Q: How does a small protein hold on to a surface crowded with arginines, whose long, positively charged side chains are already comfortable in water? That is the problem at this site on bacterial S-adenosylhomocysteine hydrolase.

The target sequence is: MIRSVTMRRGEIVLRSDFEQMGSQSQISRIFSDFVKEGRLVRLGHGVFAKARISSLTGKPVPREPLEVLAEETLRRLHIDAQPGQAQRDYASGKSTQVPVQSTFNTGCRRISRKLILGNHTIRYENNYRARS

The starting minibinder, 94 residues long, is: SPKPPFIFDFTPADLGFPEDLKEVKEDIENQAKDAEEWIKDAEKKGGGKKDVKEGKKEVKKAIKILNKGLKENKDPKNRKIIIKMIKRLQKVLN

Backbone model:
């Protein structure tokens, strides 16, 4: 199990990928230990990123920015998502203003799960038609 | 027919880790409010019987995951929290 956590492709490690490799308590303990050891950084419930030691702070940090990690997370959770409108406008040249907050459009779904790294958070927008 | 806008994306293993259980509880409370609202609207509109069925199916899936986690969780405090979440979601089905 330990080698499987670090050998898998991508930067995101989901606790659910390991459900069949042990009991809930065994899996929970292993992920807790990996976070304590600085091998993983927790982003939210059941969602972890592979970590490295920051040369600036000496603390574990992910190897990719939160926006990249969030894209992989949503894809792995089968949540159809694309960059938010601000991100798309910047990428296409409609706007020269770099987006401050990473936002994902989740289509007709209203997503509320947390993806957090320090003071940085992922925000969601959606095309879900309101009742009113 | 549109799919329900709410999603329950936790697993049984998420229920055995304290910070994850706390976040799952918060997510369930938010998504249950959305589910109640969406299902009630579908019931009122008359043409929404298929949507009601789809919405309740997603809630039933979440309850199944909670029951699986409850069977494996031995901490009495965590078990009480999981039971409360099951009851919250069962209220959506009524």
């Amino acid at each position: 199990m330990i080698r499987s956590v670090t050998m898998r492709r991508g930067e995101i490690v989901l606790r659910s990928d390991f459900e069949q490799m042990g009991s809930q308590s065994q899996i929970s303990r292993i992920f807790s230990d990996f976070v304590k050891e600085g091998r993983l950084v927790r982003l939210g419930h059941g969602v972890f990123a592979k970590a490295r030691i920051s040369s600036l702070t000496g603390k574990p940090v992910p190897r990719e920015p939160l926006e990249v990690l969030a894209e992989e997370t949503l894809r792995r959770l089968h949540i159809d998502a694309q960059p938010g409108q601000a991100q798309r406008d910047y990428a296409s040249g409609k706007s020269t203003q770099v987006p401050v907050q990473s936002t994902f459009n989740t289509g007709c779904r209203r997503i509320s799960r947390k993806l957090i790294l320090g003071n940085h958070t992922i925000r969601y927008e959606n095309n879900y038609r309101a009742r009113s | 027919s549109p799919k329900p806008p709410f999603i329950f994306d936790f697993t049984p293993a998420d229920l055995g880790f304290p910070e994850d259980l706390k976040e799952v509880k918060e997510d369930i409370e938010n998504q249950a409010k959305d589910a109640e609202e969406w299902i009630k609207d579908a019931e009122k509109k008359g043409g929404g019987k298929k949507d009601v069925k789809e919405g309740k199916k997603e809630v039933k899936k979440a309850i199944k995951i909670l029951n699986k986690g409850l069977k494996e969780n031995k901490d009495p405090k965590n078990r009480k929290i999981i039971i409360k979440m099951i009851k919250r979601l069962q209220k959506v089905l009524n």

A: It has to repay the cost of displacing that water, through salt bridges, hydrogen bonds or packing. The structures here are computed, and every effect on binding is judged from a model's assessment of the interface, with nothing measured.

Q: The first step is P5D. Binder Pro5 rests against target Tyr128 and shares a backbone hydrogen bond with Arg110. What happens?

A: The mutation is predicted to weaken binding greatly, and the model cannot place the binder reliably. Proline probably supplies loop stiffness and a nonpolar surface that aspartate lacks.

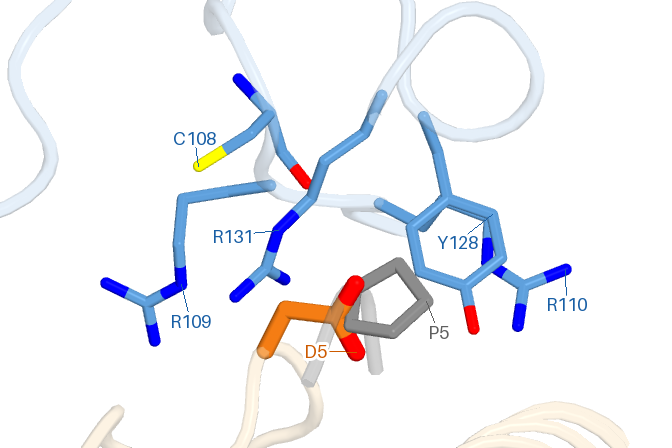
P5D is shown with the old side chain gray, the new one orange, and target residues including Arg110 and Tyr128 blue. Dashes in these pictures mark polar contacts in a single prediction; the text goes by what most predictions agree on, which may be fewer bonds.

Q: In the same loop, Asp9 forms a salt bridge with target Arg113. What about D9R?

A: Binding is far less likely, by the model, and no trustworthy complex emerges. Reversing the charge presumably turns attraction into repulsion.

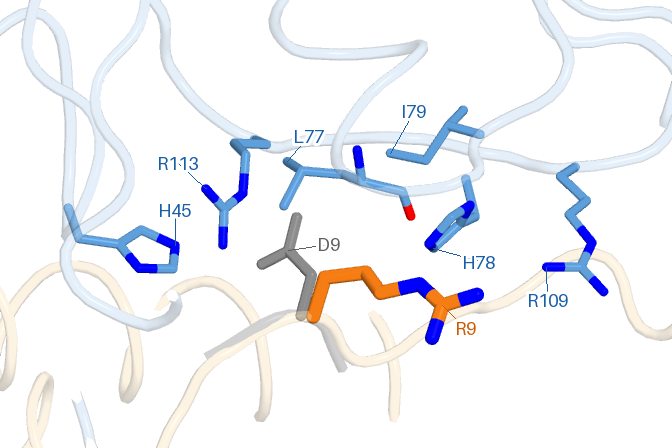
D9R is shown with target His45, Arg109 and Arg113.

Q: I7P replaces an isoleucine lying against target Arg109 and Ile111. How does it fare?

A: It is predicted to diminish binding sharply, leaving the binder's position uncertain. Proline may both remove packing surface and bend the loop.

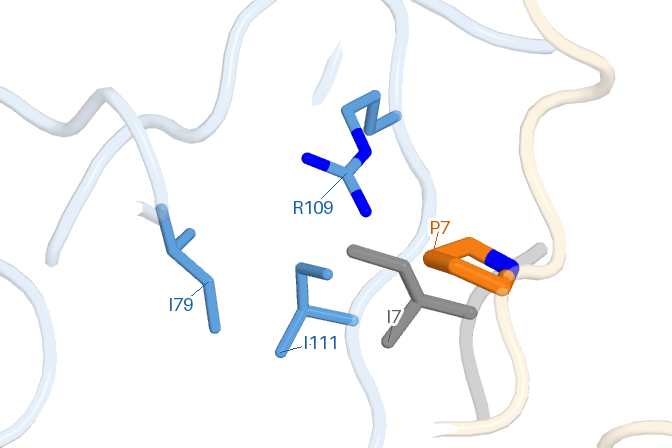
I7P appears beside target Ile79, Arg109 and Ile111.

Q: Glu23, in the binder's second helix, pairs with target Arg42, leans on His45 and hydrogen bonds to that histidine's backbone. What does E23Q do?

A: Predicted binding weakens drastically, with no dependable docking. Glutamine keeps the shape but drops the charge, which suggests that the salt bridge matters.

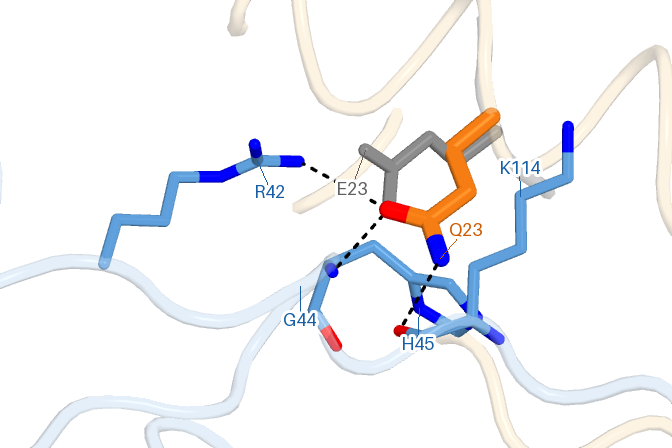
E23Q is drawn with target Arg42, His45 and Lys114.

Q: And F10T, where the loop's phenylalanine only grazes target His45?

A: The design is much less likely to bind, by the model, which finds no convincing arrangement. So faint a contact does not explain this, though the ring might support the loop's shape.

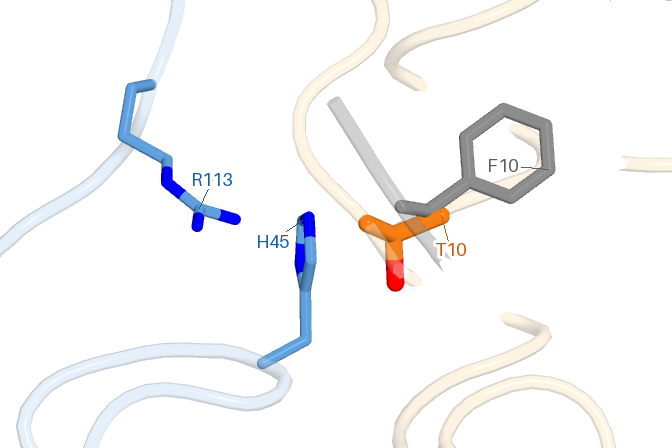
F10T is shown near target His45 and Arg113.

Q: Binder Phe6 likewise just brushes target Arg109. What comes of F6I?

A: A large loss of binding is predicted, and the complex cannot be modelled with confidence. Hydrophobicity alone seems insufficient here, but the contacts do not show why.

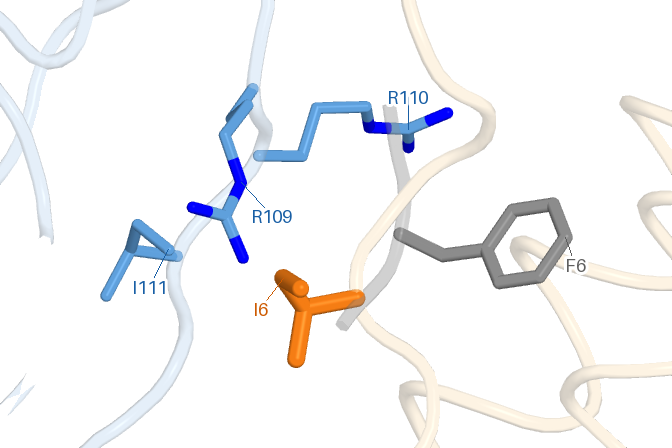
F6I appears with target Arg109, Arg110 and Ile111.

Q: E23D returns to the glutamate that engages target Arg42 and His45. What is the result?

A: It is predicted to weaken binding, so the starting design remains the current lead. Asp23 keeps the salt bridge and the packing but misses the His45 backbone, probably because it is one carbon shorter.

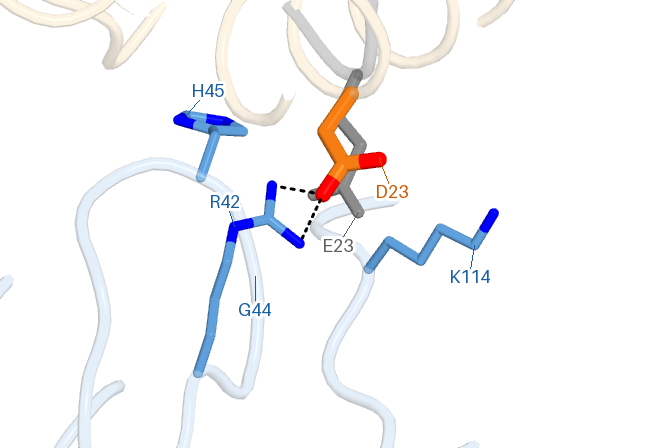
E23D is drawn with target Arg42, Gly44 and His45.

Q: Asp51, in the binder's third helix, has no lasting contact with the target. What about D51E?

A: This is predicted to strengthen binding, and it becomes the current lead. Glu51 has no stable partner in this structure either, so the contacts leave the gain unexplained.

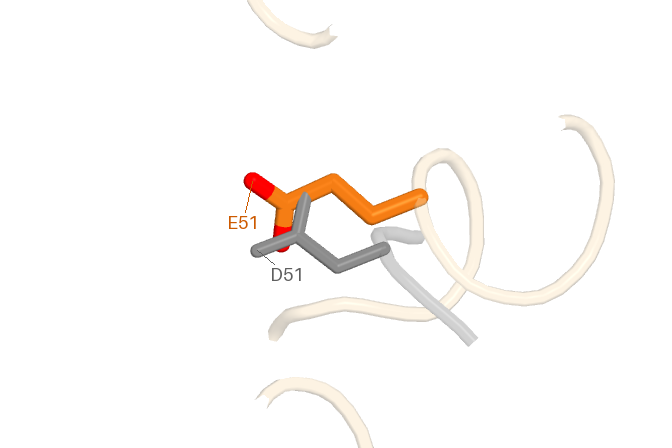
D51E is shown with no target residue close enough to draw.

Q: E29D alters a second-helix residue that also lacks a regular target partner. How does that go?

A: By the model, binding becomes less likely. Asp29 still makes no consistent contact, while binder Asp14 loses its hydrogen bond to target His45. The effect may be indirect, since aspartate suits helices less well than glutamate.

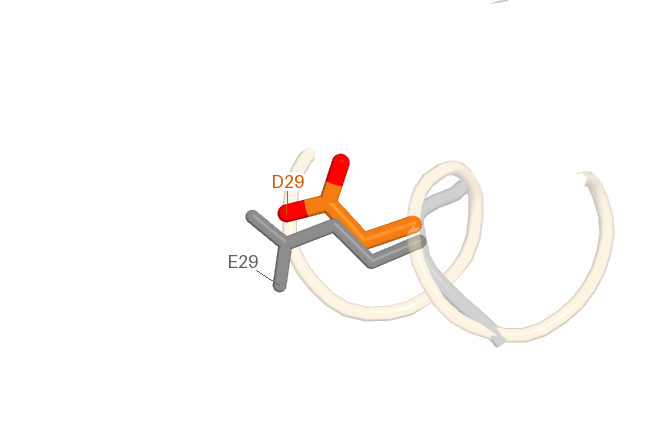
E29D is shown with no target residue in drawing range.

Q: Next comes D34Q+W38Y. Binder Asp34 lies along target Arg110 in a salt bridge, and binder Trp38 packs and hydrogen bonds with target Tyr128. What follows?

A: The pair is predicted to boost binding and joins D51E in the current lead. Gln34 packs and hydrogen bonds with Arg110, while Tyr38 only skims Tyr128. Binder Asp27 gains a hydrogen bond to the backbone of target Arg113, and binder Lys45 meets target Arg131, although binder Glu37 loses its salt bridge to Arg110. The helix may settle differently, but neither mutation can be credited alone.

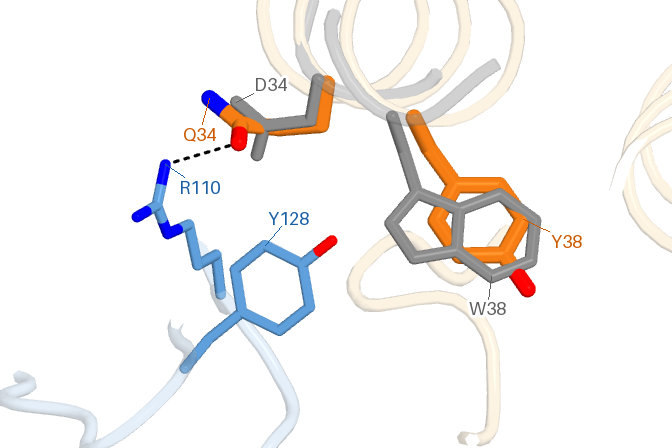
D34Q+W38Y appears with target Arg110 and Tyr128.

Q: On that helix, Asn30 sits against target Ser112. What does N30K bring?

A: Weaker binding is predicted. Lys30 still touches Ser112, but binder Asp27 no longer packs against target Arg113. An added positive charge plausibly fits poorly beside this basic loop.

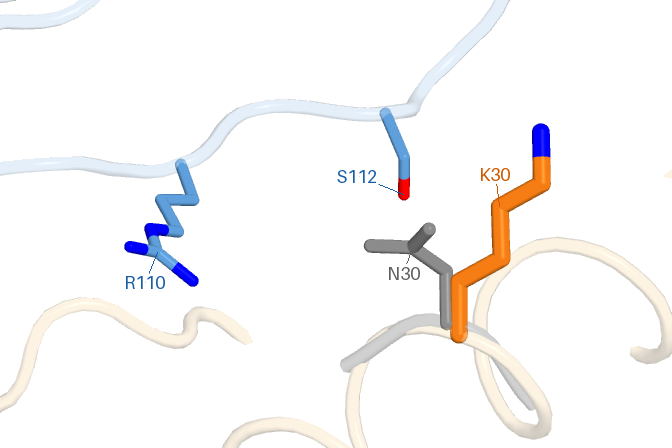
N30K is drawn with target Arg110 and Ser112.

Q: Gly16, in the binder's first helix, makes no persistent target contact. And G16N?

A: The design is more likely to bind, by the model, so the mutation is carried forward. Asn16 nestles against target Gln24 and Ser28, hydrogen bonding to both and to the Gln24 backbone. The backbone of binder Pro12 also gains a hydrogen bond to Gln24. An amide can both donate and accept hydrogen bonds, which likely suits this uncharged polar patch.

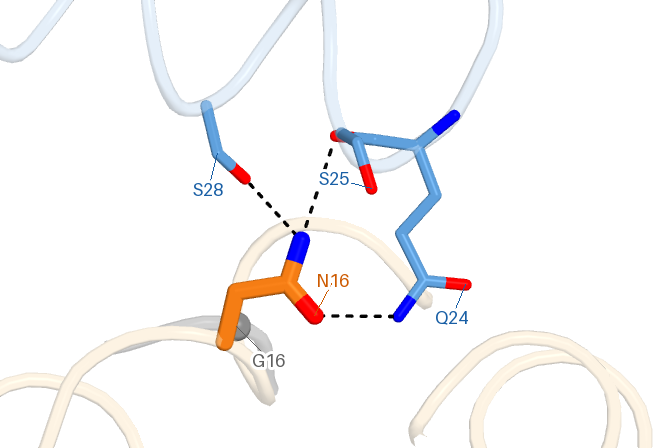
G16N is shown with target Gln24, Ser25 and Ser28.

Q: In D14E+K68L, binder Asp14 starts with a salt bridge to target Arg15, and binder Lys68 lightly touches target Glu19 and Gln24. What is the call?

A: Together they are predicted to diminish binding greatly. Glu14 trades Arg15 for target His45 and Gly46, and Leu68 has no steady partner. Some contacts form elsewhere, but binder Pro12 and Asn16 lose part of their hold on Gln24. The longer acid may displace the first helix, though the two mutations' effects cannot be separated.

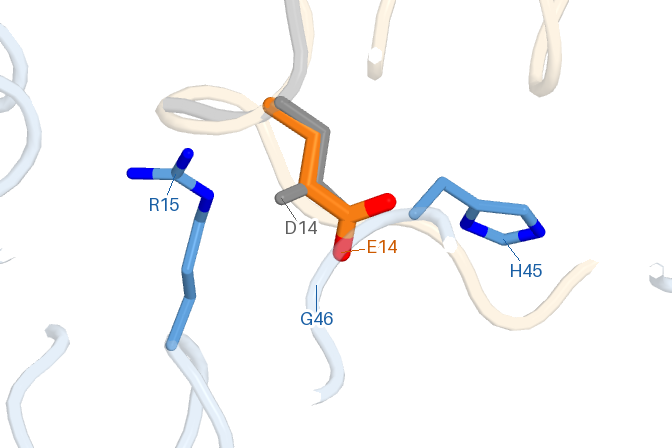
D14E appears beside target Arg15, His45 and Gly46.

Q: In the current lead, Glu51 now forms a salt bridge with target Arg131. What happens with E51Y?

A: It is predicted to weaken binding. Tyr51 makes no lasting contact, and the missing charge pair is the likely cost. Reach toward Arg131 might also be why glutamate outdoes aspartate, although the bridge is absent at that earlier step.

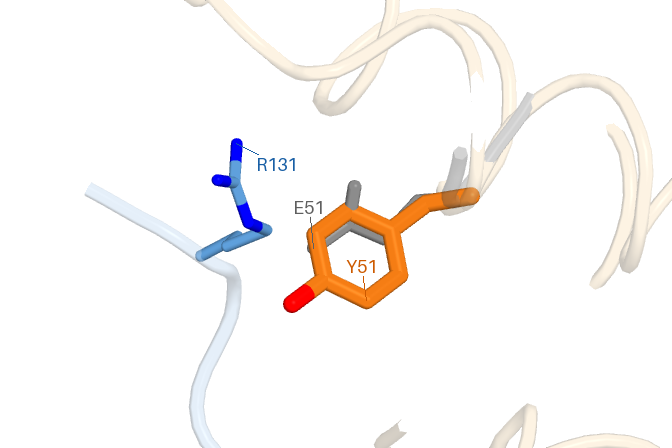
E51Y is drawn with target Arg131.

Q: Binder Pro12 touches target Gln24 and bonds to it through the backbone, while binder Asp41 hydrogen bonds to the backbone of target Arg131. What about P12E+D41Q?

A: The model makes binding far less likely. Glu12 keeps the packing without the hydrogen bond, and Gln41 lets go of the target. Binder Ala13 gains a backbone bond to Gln24 but leaves target Ile27, and binder Asn16 loosens its grip on Gln24. Either mutation, or both, could be responsible.

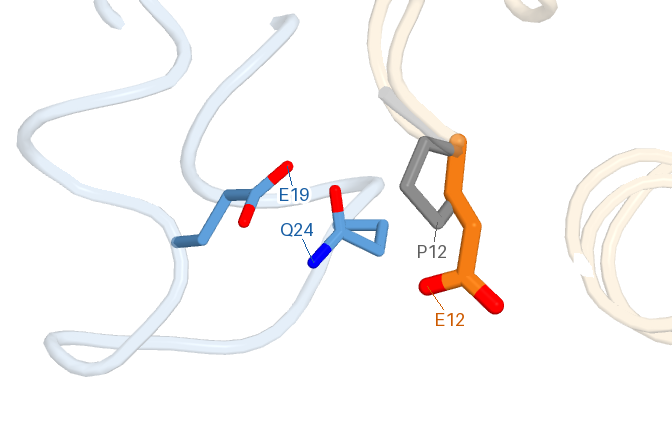
P12E is shown with target Glu19 and Gln24.

Q: F10N puts an amide in place of the ring that grazes target His45. How does it fare?

A: Predicted binding falls steeply, and the binder has no reliable placement. Threonine and asparagine are both smaller and polar, so the loop may depend on Phe10's nonpolar bulk.

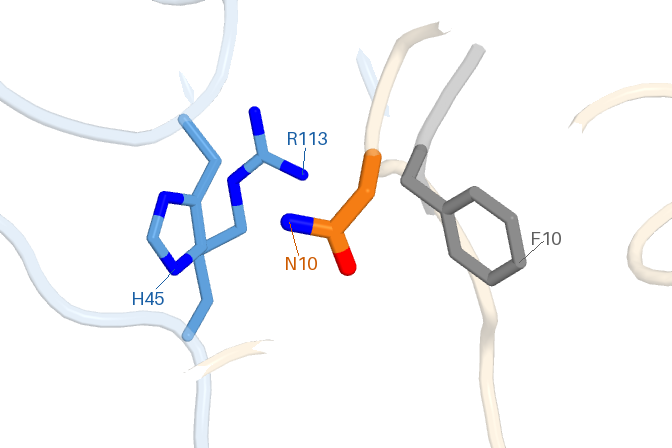
F10N appears near target His45 and Arg113.

Q: E23D+E72K changes the glutamate at target Arg42 and His45, plus a third-helix glutamate resting on target Gln24. What results?

A: The combination is predicted to diminish binding. Asp23 pairs with target Lys114 as well as Arg42 but again misses the His45 backbone. Lys72 scarcely reaches Gln24, and binder Ala13 and Asn16 lose some packing. Short reach at position 23 fits the result, though Lys72 may contribute.

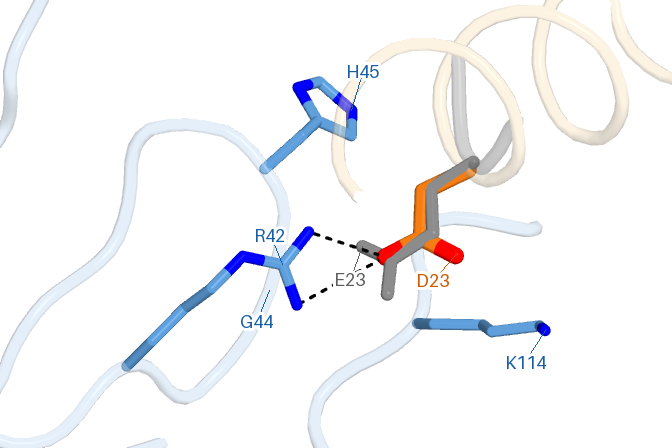
E23D is drawn with target Arg42, His45 and Lys114.

Q: Binder Ile7 now makes only glancing contact with target Ile79 and Ile111. What does I7V do?

A: It is predicted to weaken binding severely. Val7 sits against Ile111, but binder Asp27 loses its packing with target Arg113, and binder Glu51 its bridge to target Arg131. The local contacts do not explain so large an effect; perhaps the smaller side chain shifts how the binder sits.

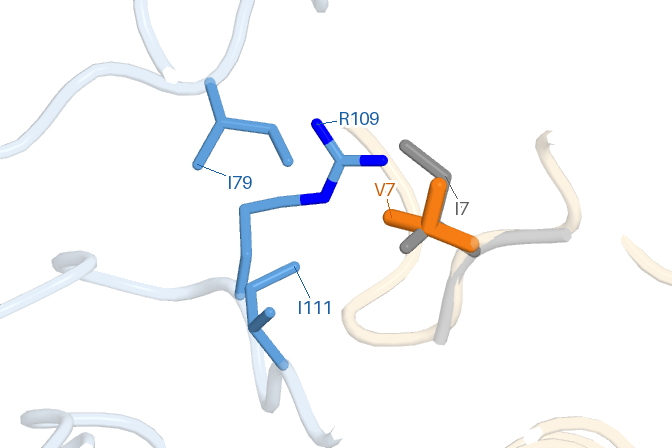
I7V is shown with target Ile79, Arg109 and Ile111.

Q: What of E23Q on the current lead, where Glu23 still holds target Arg42 and His45?

A: Binding is less likely, by the model, though the drop is smaller than before. Gln23 lies against target Gly44 and His45 and keeps the backbone hydrogen bond, but the salt bridge goes, and binder Glu19 slips off Arg42. Aspartate has the charge and glutamine the reach, and this position appears to need both.

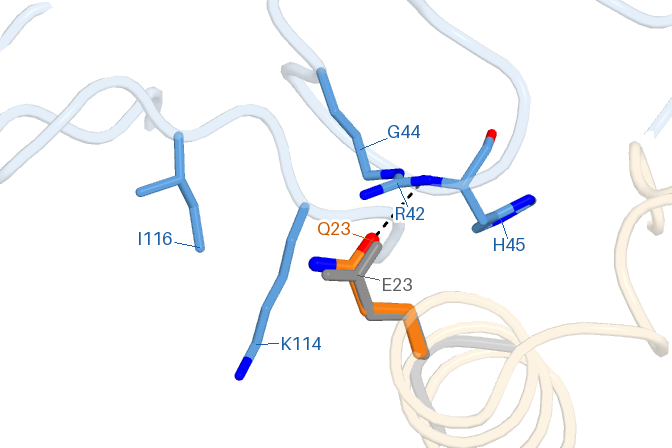
E23Q appears with target Arg42, Gly44 and His45.

Q: Which design comes out best overall?

A: The one carrying G16N+D34Q+W38Y+D51E, which is far more likely to bind than the start, by the model, and has a confidently predicted interface.

Its sequence is: SPKPPFIFDFTPADLNFPEDLKEVKEDIENQAKQAEEYIKDAEKKGGGKKEVKEGKKEVKKAIKILNKGLKENKDPKNRKIIIKMIKRLQKVLN

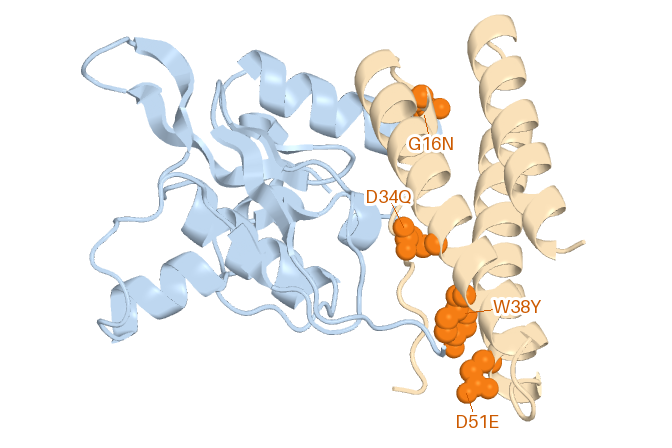
The final complex shows the target pale blue, the binder pale orange, and side chains that differ from the start as orange spheres.

Q: So what does this target want from a binder?

A: The predictions favor well-placed acids facing its basic residues: binder Asp9 at target Arg113, Glu23 at Arg42 and His45, and Glu51 at Arg131. Binder Asp14, Asp20 and Glu26 also form modelled salt bridges, though none is varied alone. Neutral amides have a place too, with binder Asn16 at target Gln24 and Ser28, and binder Gln34, in company with Tyr38, at target Arg110. In the binder's opening loop, the model prefers rigid Pro5, aromatic Phe6 and Phe10, and the full bulk of Ile7.

The predictions argue against adding positive charge near the target's basic loop, shortening or neutralizing the binder's Glu23, shortening its Glu29, and disturbing the contacts around target Gln24. They also caution against treating a residue as dispensable just because it hardly meets the target.